# Designing a minibinder for a Streptomyces acyl carrier protein

The target is an acyl carrier protein from an unclassified Streptomyces.

Target sequence: MDTPASPQSPRTASPQAPGTSDLITGMLVDKFEVDRAAVTPDALMTDLLVDSLMAVELAVTLKDELKVVVTEDELRELPFAEFASRVDGRRGR

Starting binder: SNFAAGIPTPAERRRYRRLFRQVKAIYEKVEGLGLERIPNKTDRRVAVLVKKLIRKVENGEISEQEFAGYIEFAGLKERLQRVLEKLLN

The two are predicted to dock like this:
């Protein structure tokens, strides 16, 4: 029997559908060759985005594929988990 | 955000259009020499990104002001000029 794993409510865990963080991780790994192991919730976006070229490339990719606009400050200042959360909140519903 | 701004003055609009034309001219020279001849991966990514941004302006997806923001943020004009110089030498 595949029981939900714990009594804690995993409100954000849905392994059947790719979440926004998984989509962004895929972009970073597939398009920008970021080490998958480096993409952790507390990793800073500025550390994952080696230079300003990659930051613009990601910003444009998010606009094209998710229709989400992000800011320069978000790309420079946020850890991955918070960045992904803001992108998720902006996806068209 | 640095990628978006308010309504530009007429002088600012002329400056953004001039920048767009300058970058497009450099890009067309690089493209004419052959994007596949760019050996460095990062240089190739610069050319591909500039191509995409030019297309977005031409398609009305972004303004010339937004274009300038992306170009200036990543220094793409100077990077693309360097790519052109490498291809010519």
């Amino acid at each position: 029997m595949d029981t939900p794993a714990s009594p804690q409510s995993p409100r954000t865990a849905s392994p059947q559908a790719p979440g926004t963080s998984d989509l962004i991780t895929g972009m970073l790994v597939d398009k920008f060759e970021v080490d998958r192991a480096a993409v952790t919730p507390d990793a800073l976006m500025t550390d994952l985005l080696v230079d300003s070229l990659m930051a613009v490339e990601l910003a444009v990719t998010l606009k094209d594929e998710l229709k989400v606009v992000v800011t320069e400050d978000e790309l420079r200042e946020l850890p991955f988990a918070e960045f992904a959360s803001r992108v998720d909140g902006r996806r068209g519903r | 955000s640095n990628f978006a701004a308010g309504i530009p003055t007429p002088a600012e609009r002329r400056r953004y259009r001039r920048l767009f034309r300058q970058v497009k001219a450099i890009y067309e020279k690089v493209e004419g020499l052959g994007l596949e001849r760019i050996p460095n991966k990062t240089d190739r990514r610069v050319a591909v990104l500039v191509k995409k941004l030019i297309r977005k302006v031409e398609n009305g997806e972004i303004s010339e002001q937004e274009f300038a923001g992306y170009i200036e943020f990543a220094g793409l004009k100077e990077r693309l000029q360097r790519v052109l110089e490498k291809l010519l030498n």

Every structure and binding effect described here is computed, not measured.

## F73K

Does predicted binding get worse or better with F73K?

Most likely neither, so the starting binder remains the parent, the design to beat. Its Phe73 rests against the target's Ser52, Ala55, Val56, Glu72 and Arg76. Lysine covers less of this patch and sits near the like-charged Arg76, but a salt bridge to Glu72 and a backbone hydrogen bond to Ser52 may compensate.

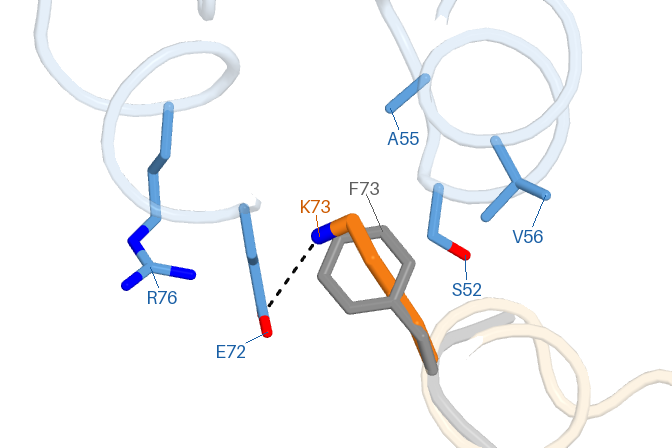
F73K, with the old side chain gray, the new one orange, and target residues including Val56, Glu72 and Arg76 blue. Throughout, dashed lines are the polar contacts of just the one model drawn; the text goes by what most predictions agree on, which may be fewer bonds.

## I62R, Y70W and R79L

Is the design with I62R, Y70W and R79L a stronger or weaker binder than the parent?

A weaker one, as modelled. Arg62 brings positive charge near the target's Lys63, and Leu79 loses the hydrogen bond to target Ser52. Trp70 trades the target's Val60 for Ala59, Glu72 and Leu75. Any of these could be responsible.

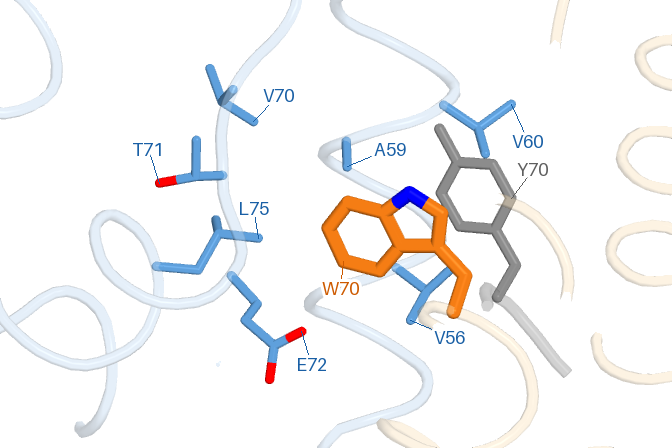
Y70W near the target's Val56, Ala59, Val60 and Leu75.

## F73L, A74L and R79Q

Is the design with F73L, A74L and R79Q worse at binding than the parent?

Yes, it is predicted to be far worse. Leu73 only grazes the patch that phenylalanine covered, and Gln79 loses the hydrogen bond to target Ser52. Leu74 reaches beyond Ser52 to the target's Leu53 and Val56, possibly crowding that helix.

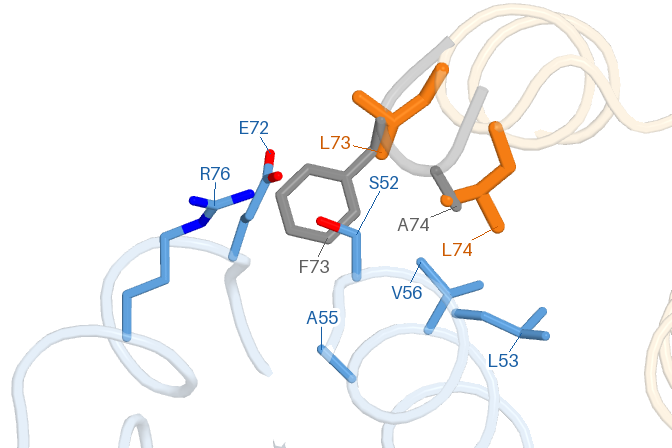
F73L and A74L beside the target's Ser52, Leu53 and Val56.

## F3M

Is F3M an improvement over the parent?

Yes, a predicted improvement, and this design becomes the parent. The binder's Phe3 lay against the target's Glu72 and Leu75, whereas methionine makes no lasting contact. The contacts do not explain the gain.

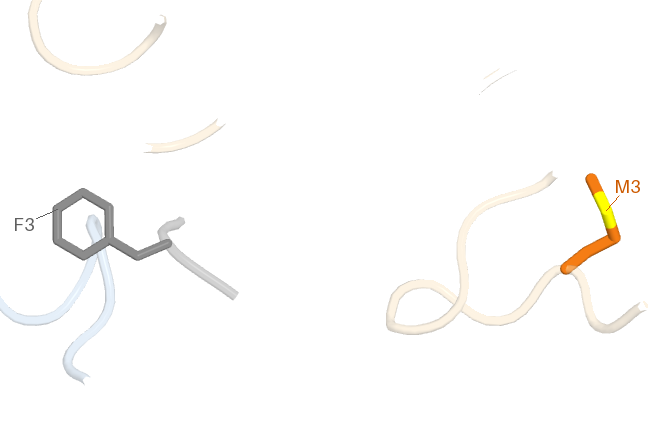
F3M, with the old binder overlaid on the new pose and no target residue near enough to draw.

## Y70F

Does Y70F make binding worse or better?

Neither, according to the prediction, so Tyr70 stays. Phenylalanine keeps the contact with the target's Val56 and adds Ala59, suggesting that the hydroxyl contributes little.

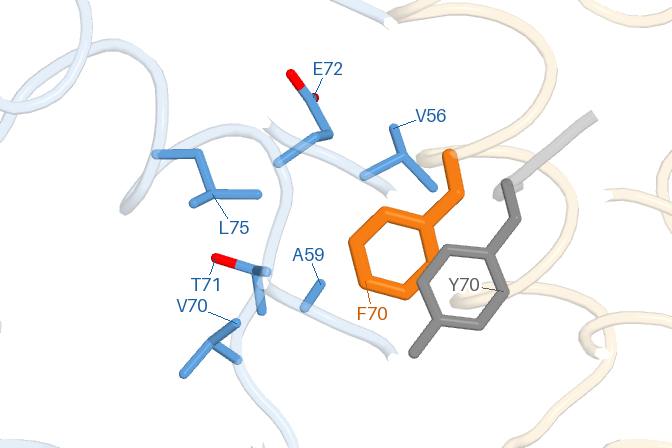
Y70F beside the target's Val56 and Ala59.

## K56R

Which describes the K56R design: a stronger binder or a weaker one?

A much weaker one, by prediction. Like the binder's Lys56, arginine forms a salt bridge with the target's Asp64, and it also leans on Val60. The contacts show no clear cause, though the bulkier tip may fit poorly.

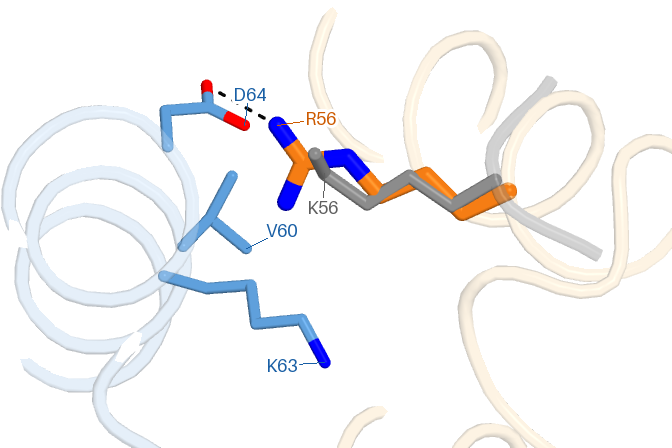
K56R near the target's Val60, Lys63 and Asp64.

## R45L, V46L and K56R

Does the design with R45L, V46L and K56R bind worse than the parent?

Yes, far worse in the model. Leu45 gives up arginine's salt bridge to target Glu57, while Leu46 and Arg56 keep their target partners, Leu53 and Asp64. K56R was very costly alone, so the other substitutions are hard to judge.

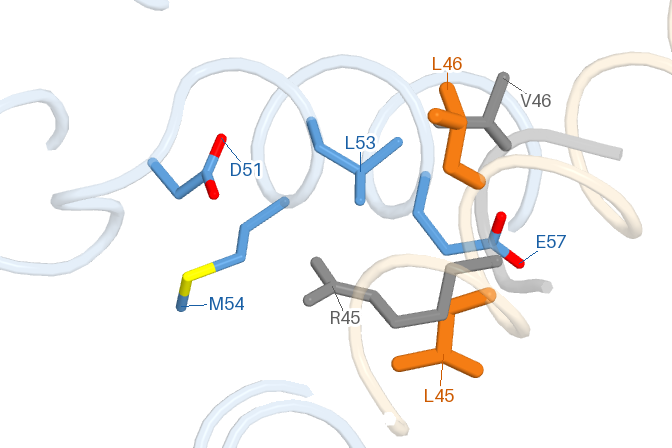
R45L and V46L near the target's Leu53 and Glu57.

## K52Y, E61W and A74Y

Do K52Y, E61W and A74Y improve on the parent?

No, they are a large predicted step backward. In the parent, Lys52 brushes the target's Val60, Glu61 lies near its Asp64, and Ala74 sits against its Ser52. With aromatic rings at these positions, the binder cannot be placed reliably, so the new contacts are unknown.

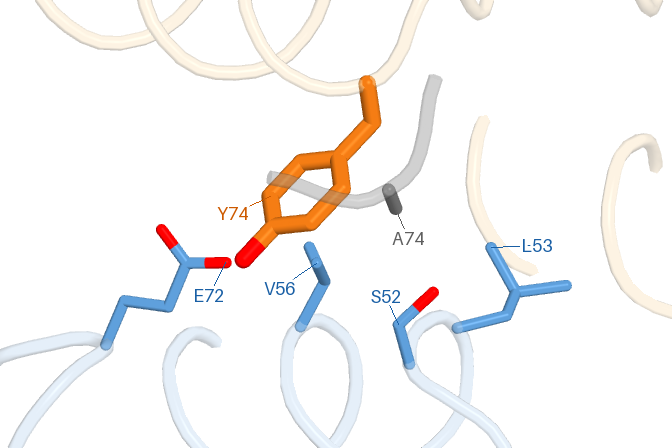
A74Y with the target's Ser52, Leu53 and Val56.

## R45K, L49K and Y70F

Does binding get worse or better with R45K, L49K and Y70F?

Much worse, the model suggests, and no trustworthy arrangement of the complex emerges. Y70F was tolerated alone, and R45K preserves charge. L49K is the main suspect, since it puts a charge where leucine lay against the target's hydrophobic Val56.

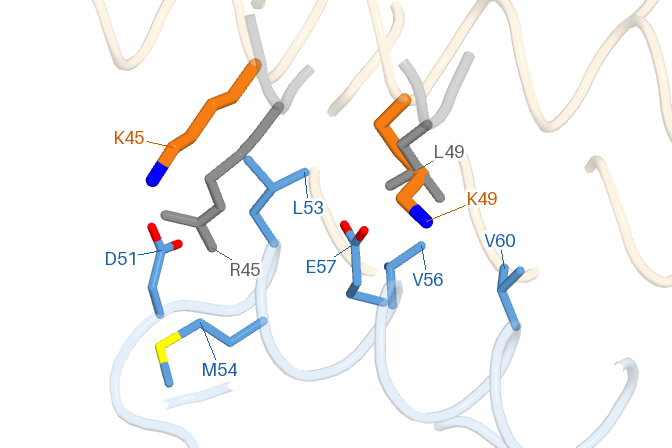
L49K and R45K with the target's Leu53, Val56 and Glu57.

## K52Y, I62W and F73Y

Do K52Y, I62W and F73Y make a stronger binder or a weaker one?

Neither; predicted binding is equivalent, and the parent stays. Tyr52 hydrogen-bonds to the target's Asp64, Trp62 spreads over its Val60, Lys63 and Asp64, and Tyr73 covers much the same patch as phenylalanine. Extra contact need not bring a gain.

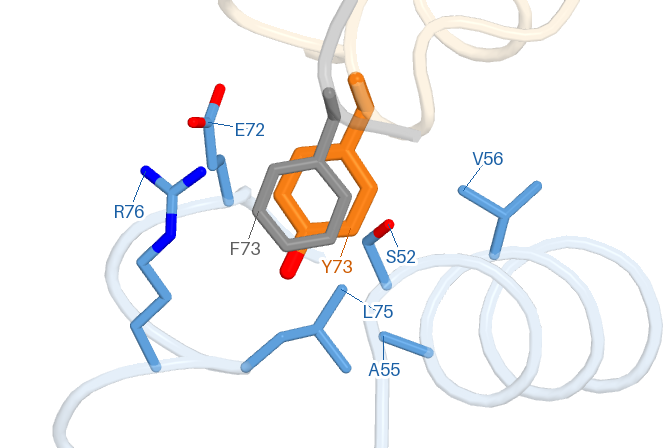
F73Y among the target's Ser52, Val56, Glu72 and Leu75.

## M3F, V46L and G75N

Is the design with M3F, V46L and G75N worse at binding than the parent?

No, it is predicted to be better, and all three substitutions carry forward. The restored Phe3 meets the target's Ala59, Glu72 and Leu75. Leu46 takes over valine's contact with target Leu53, and Asn75 has no steady partner.

Elsewhere, the binder's Lys52 and Arg79 gain salt bridges to the target's Asp64 and Asp51, and its Arg45 hydrogen-bonds to the backbone of target Lys31. No single substitution can be credited.

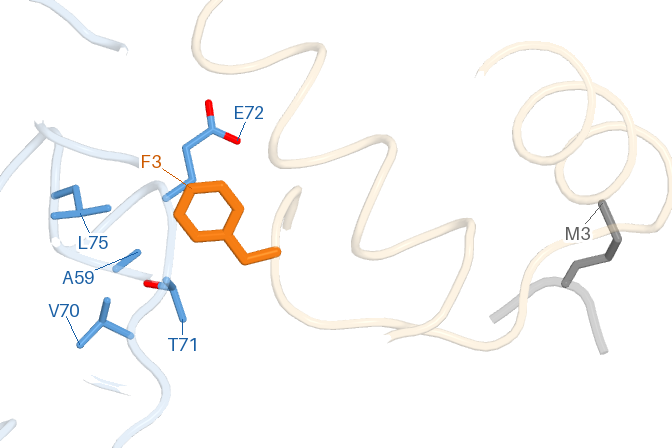
M3F near the target's Ala59, Glu72 and Leu75, with the old binder overlaid on the new pose.

## R45K

Does R45K improve on the new parent?

No, it is computed to be on par, and Arg45 stays. Arginine engages the target's Lys31 backbone, Phe32 and Glu57, while lysine only skims the area. Those particular contacts appear dispensable.

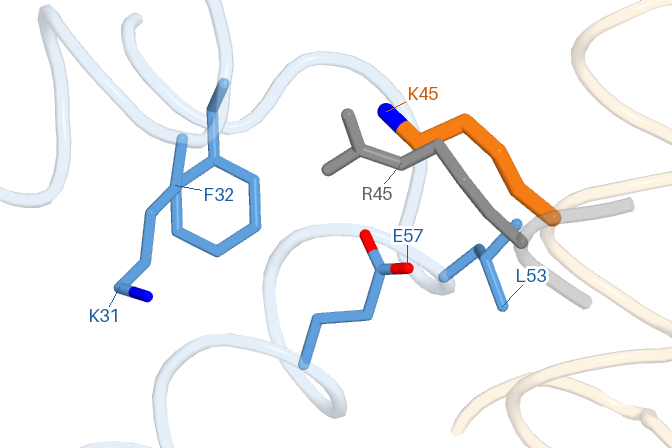
R45K near the target's Lys31, Phe32 and Glu57.

## L46T

Is predicted binding worse or better with L46T?

Worse, most likely. The binder's Leu46 nestles against the target's Leu53, which threonine hardly reaches. A shorter, more polar side chain is probably a poorer match for this hydrophobic partner.

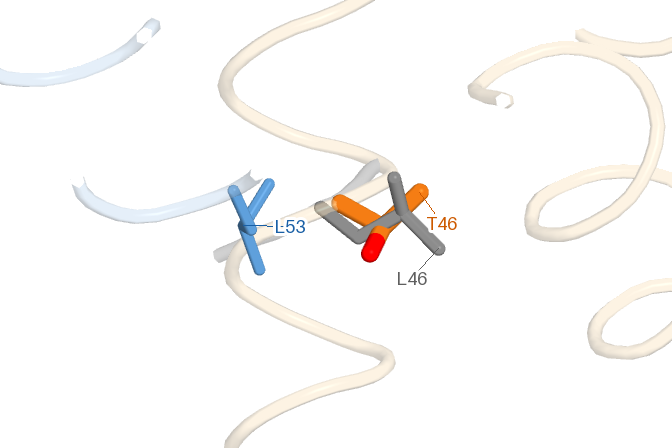
L46T beside the target's Leu53.

## A74V

Does A74V give a stronger binder or a weaker one?

A far weaker one, as modelled. Valine adds contact with the target's Val56, but the binder's Phe73 loses target Ser52 and its Arg79 loses target Asp51. The site seems too tight for more than alanine, which fits the losses in designs carrying leucine or tyrosine here.

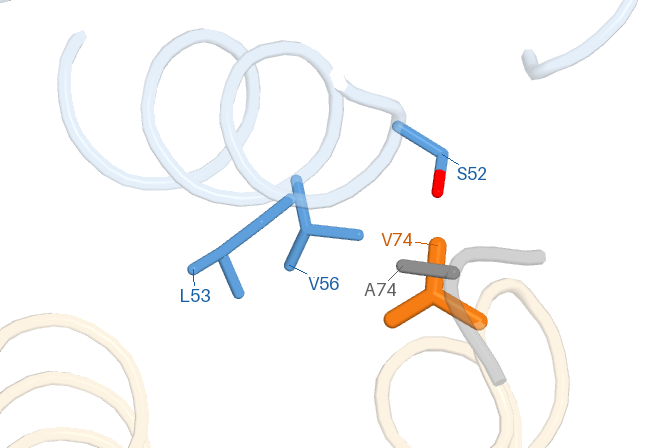
A74V beside the target's Ser52, Leu53 and Val56.

## Y70E

Is the Y70E design worse at binding than the parent?

Yes, it is expected to be far worse. Tyrosine covers the target's Val56 and Val60, while glutamate retains only Val56. Since phenylalanine was tolerated, the likely problem is exchanging a ring for a charge on a hydrophobic surface.

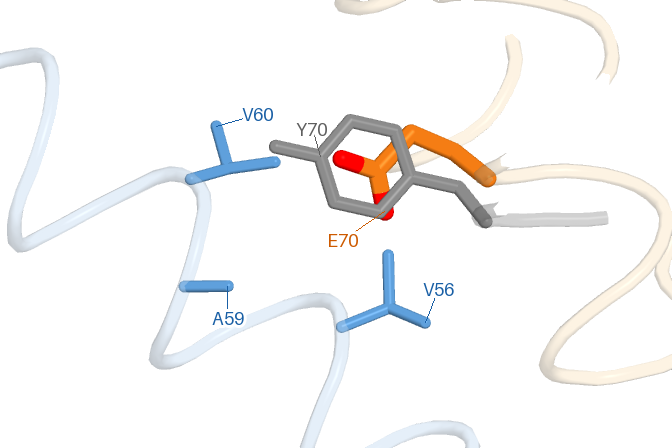
Y70E near the target's Val56, Ala59 and Val60.

## K41N, L46Q and K56E

Are K41N, L46Q and K56E an improvement over the parent?

No, they are a major predicted setback. Asn41 loses the salt bridge to target Glu33, and Gln46 sets a polar group against target Leu53. Glu56 pairs with the target's Lys63 but faces the like charge of Asp64, lysine's former partner. Each could contribute.

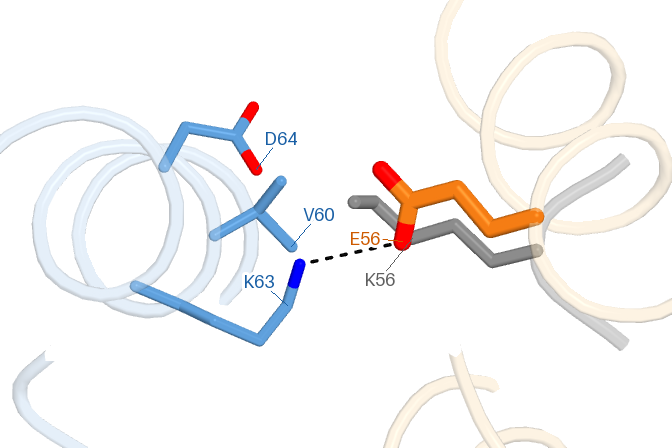
K56E near the target's Lys63 and Asp64.

## R18E, L46V and F73V

Do R18E, L46V and F73V make binding worse or better?

Worse, the prediction says. Binder position 18 makes no lasting target contact either way, and Val46 still meets target Leu53. Val73 gains a backbone hydrogen bond to the target's Ser52 but loses Ala55 and Arg76. The shorter side chains may fill the interface less well.

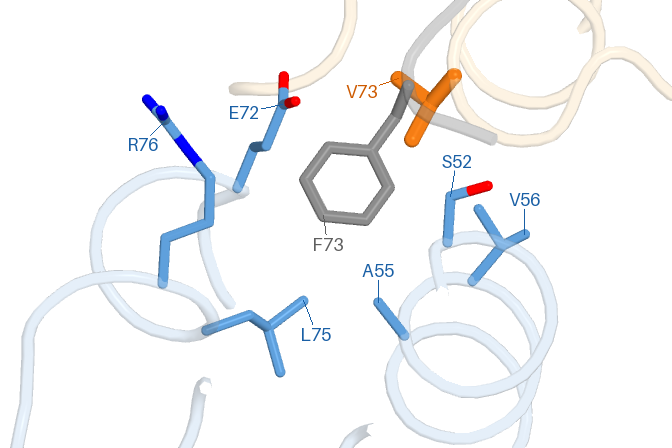
F73V among the target's Ser52, Ala55, Val56 and Arg76.

## N2R, F3N and L49I

Is the design with N2R, F3N and L49I a stronger or weaker binder?

Neither; it is modelled as equivalent, so the parent stands. Arg2 and Asn3 have no steady hold on the target, suggesting that Phe3's contacts are not essential. Ile49 stays hydrophobic, keeping target Glu57 and trading Leu53 and Val56 for Val60.

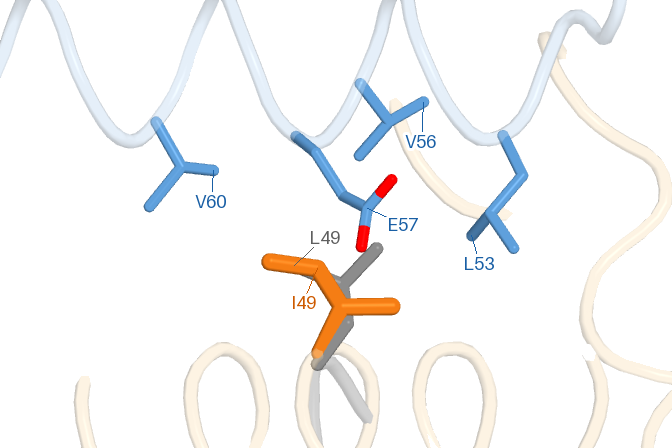
L49I near the target's Leu53, Val56, Glu57 and Val60.

## L46Y

Does the L46Y design bind worse than the parent?

Yes, far worse by prediction. Tyrosine still touches target Leu53, but the binder's Arg45 and Arg79 lose their links to the target's Lys31 and Asp51. The large ring may disturb the surrounding fit.

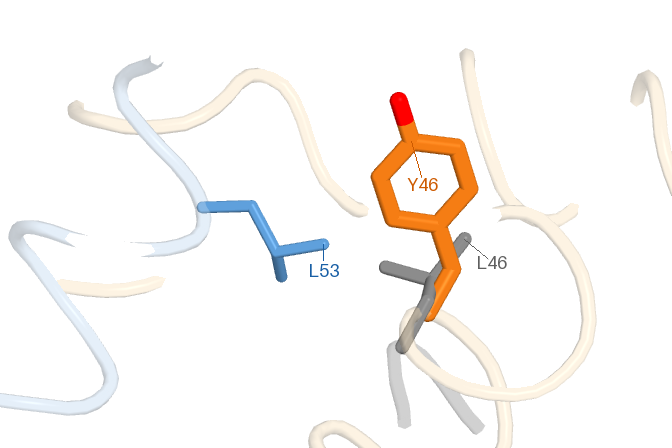
L46Y beside the target's Leu53.

## What the target wants

The best design comes from M3F, V46L and G75N and is predicted to bind far better than the start. With Phe3 restored, its net changes are V46L and G75N.

Final binder: SNFAAGIPTPAERRRYRRLFRQVKAIYEKVEGLGLERIPNKTDRRLAVLVKKLIRKVENGEISEQEFAGYIEFANLKERLQRVLEKLLN

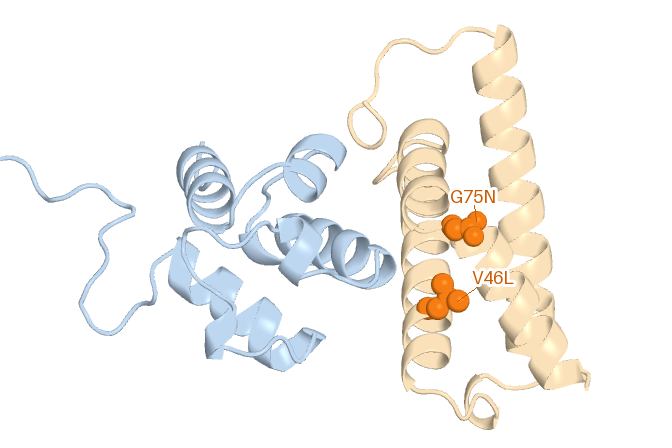
The final complex, with the target pale blue, the binder pale orange, and side chains that differ from the start as orange spheres.

The predictions favor a closely fitted hydrophobic center over the target's Leu53, Val56 and Val60. On the binder, that means leucine at 46, leucine or perhaps isoleucine at 49, tyrosine or phenylalanine at 70, and a small alanine at 74. Binder position 73 accepts phenylalanine, lysine and apparently tyrosine, while designs with leucine or valine there fare worse.

Around this center, the favored binder complements the target's charges: Lys41 with Glu33, Arg45 with Glu57, Lys52 and Lys56 with Asp64, Arg79 with Asp51, and Glu66 with Lys63. Lysine can serve at binder position 45, but arginine cannot replace it at 56.

The predictions argue against extra bulk at binder position 74, threonine or tyrosine at 46, and charge at 70 and probably 49.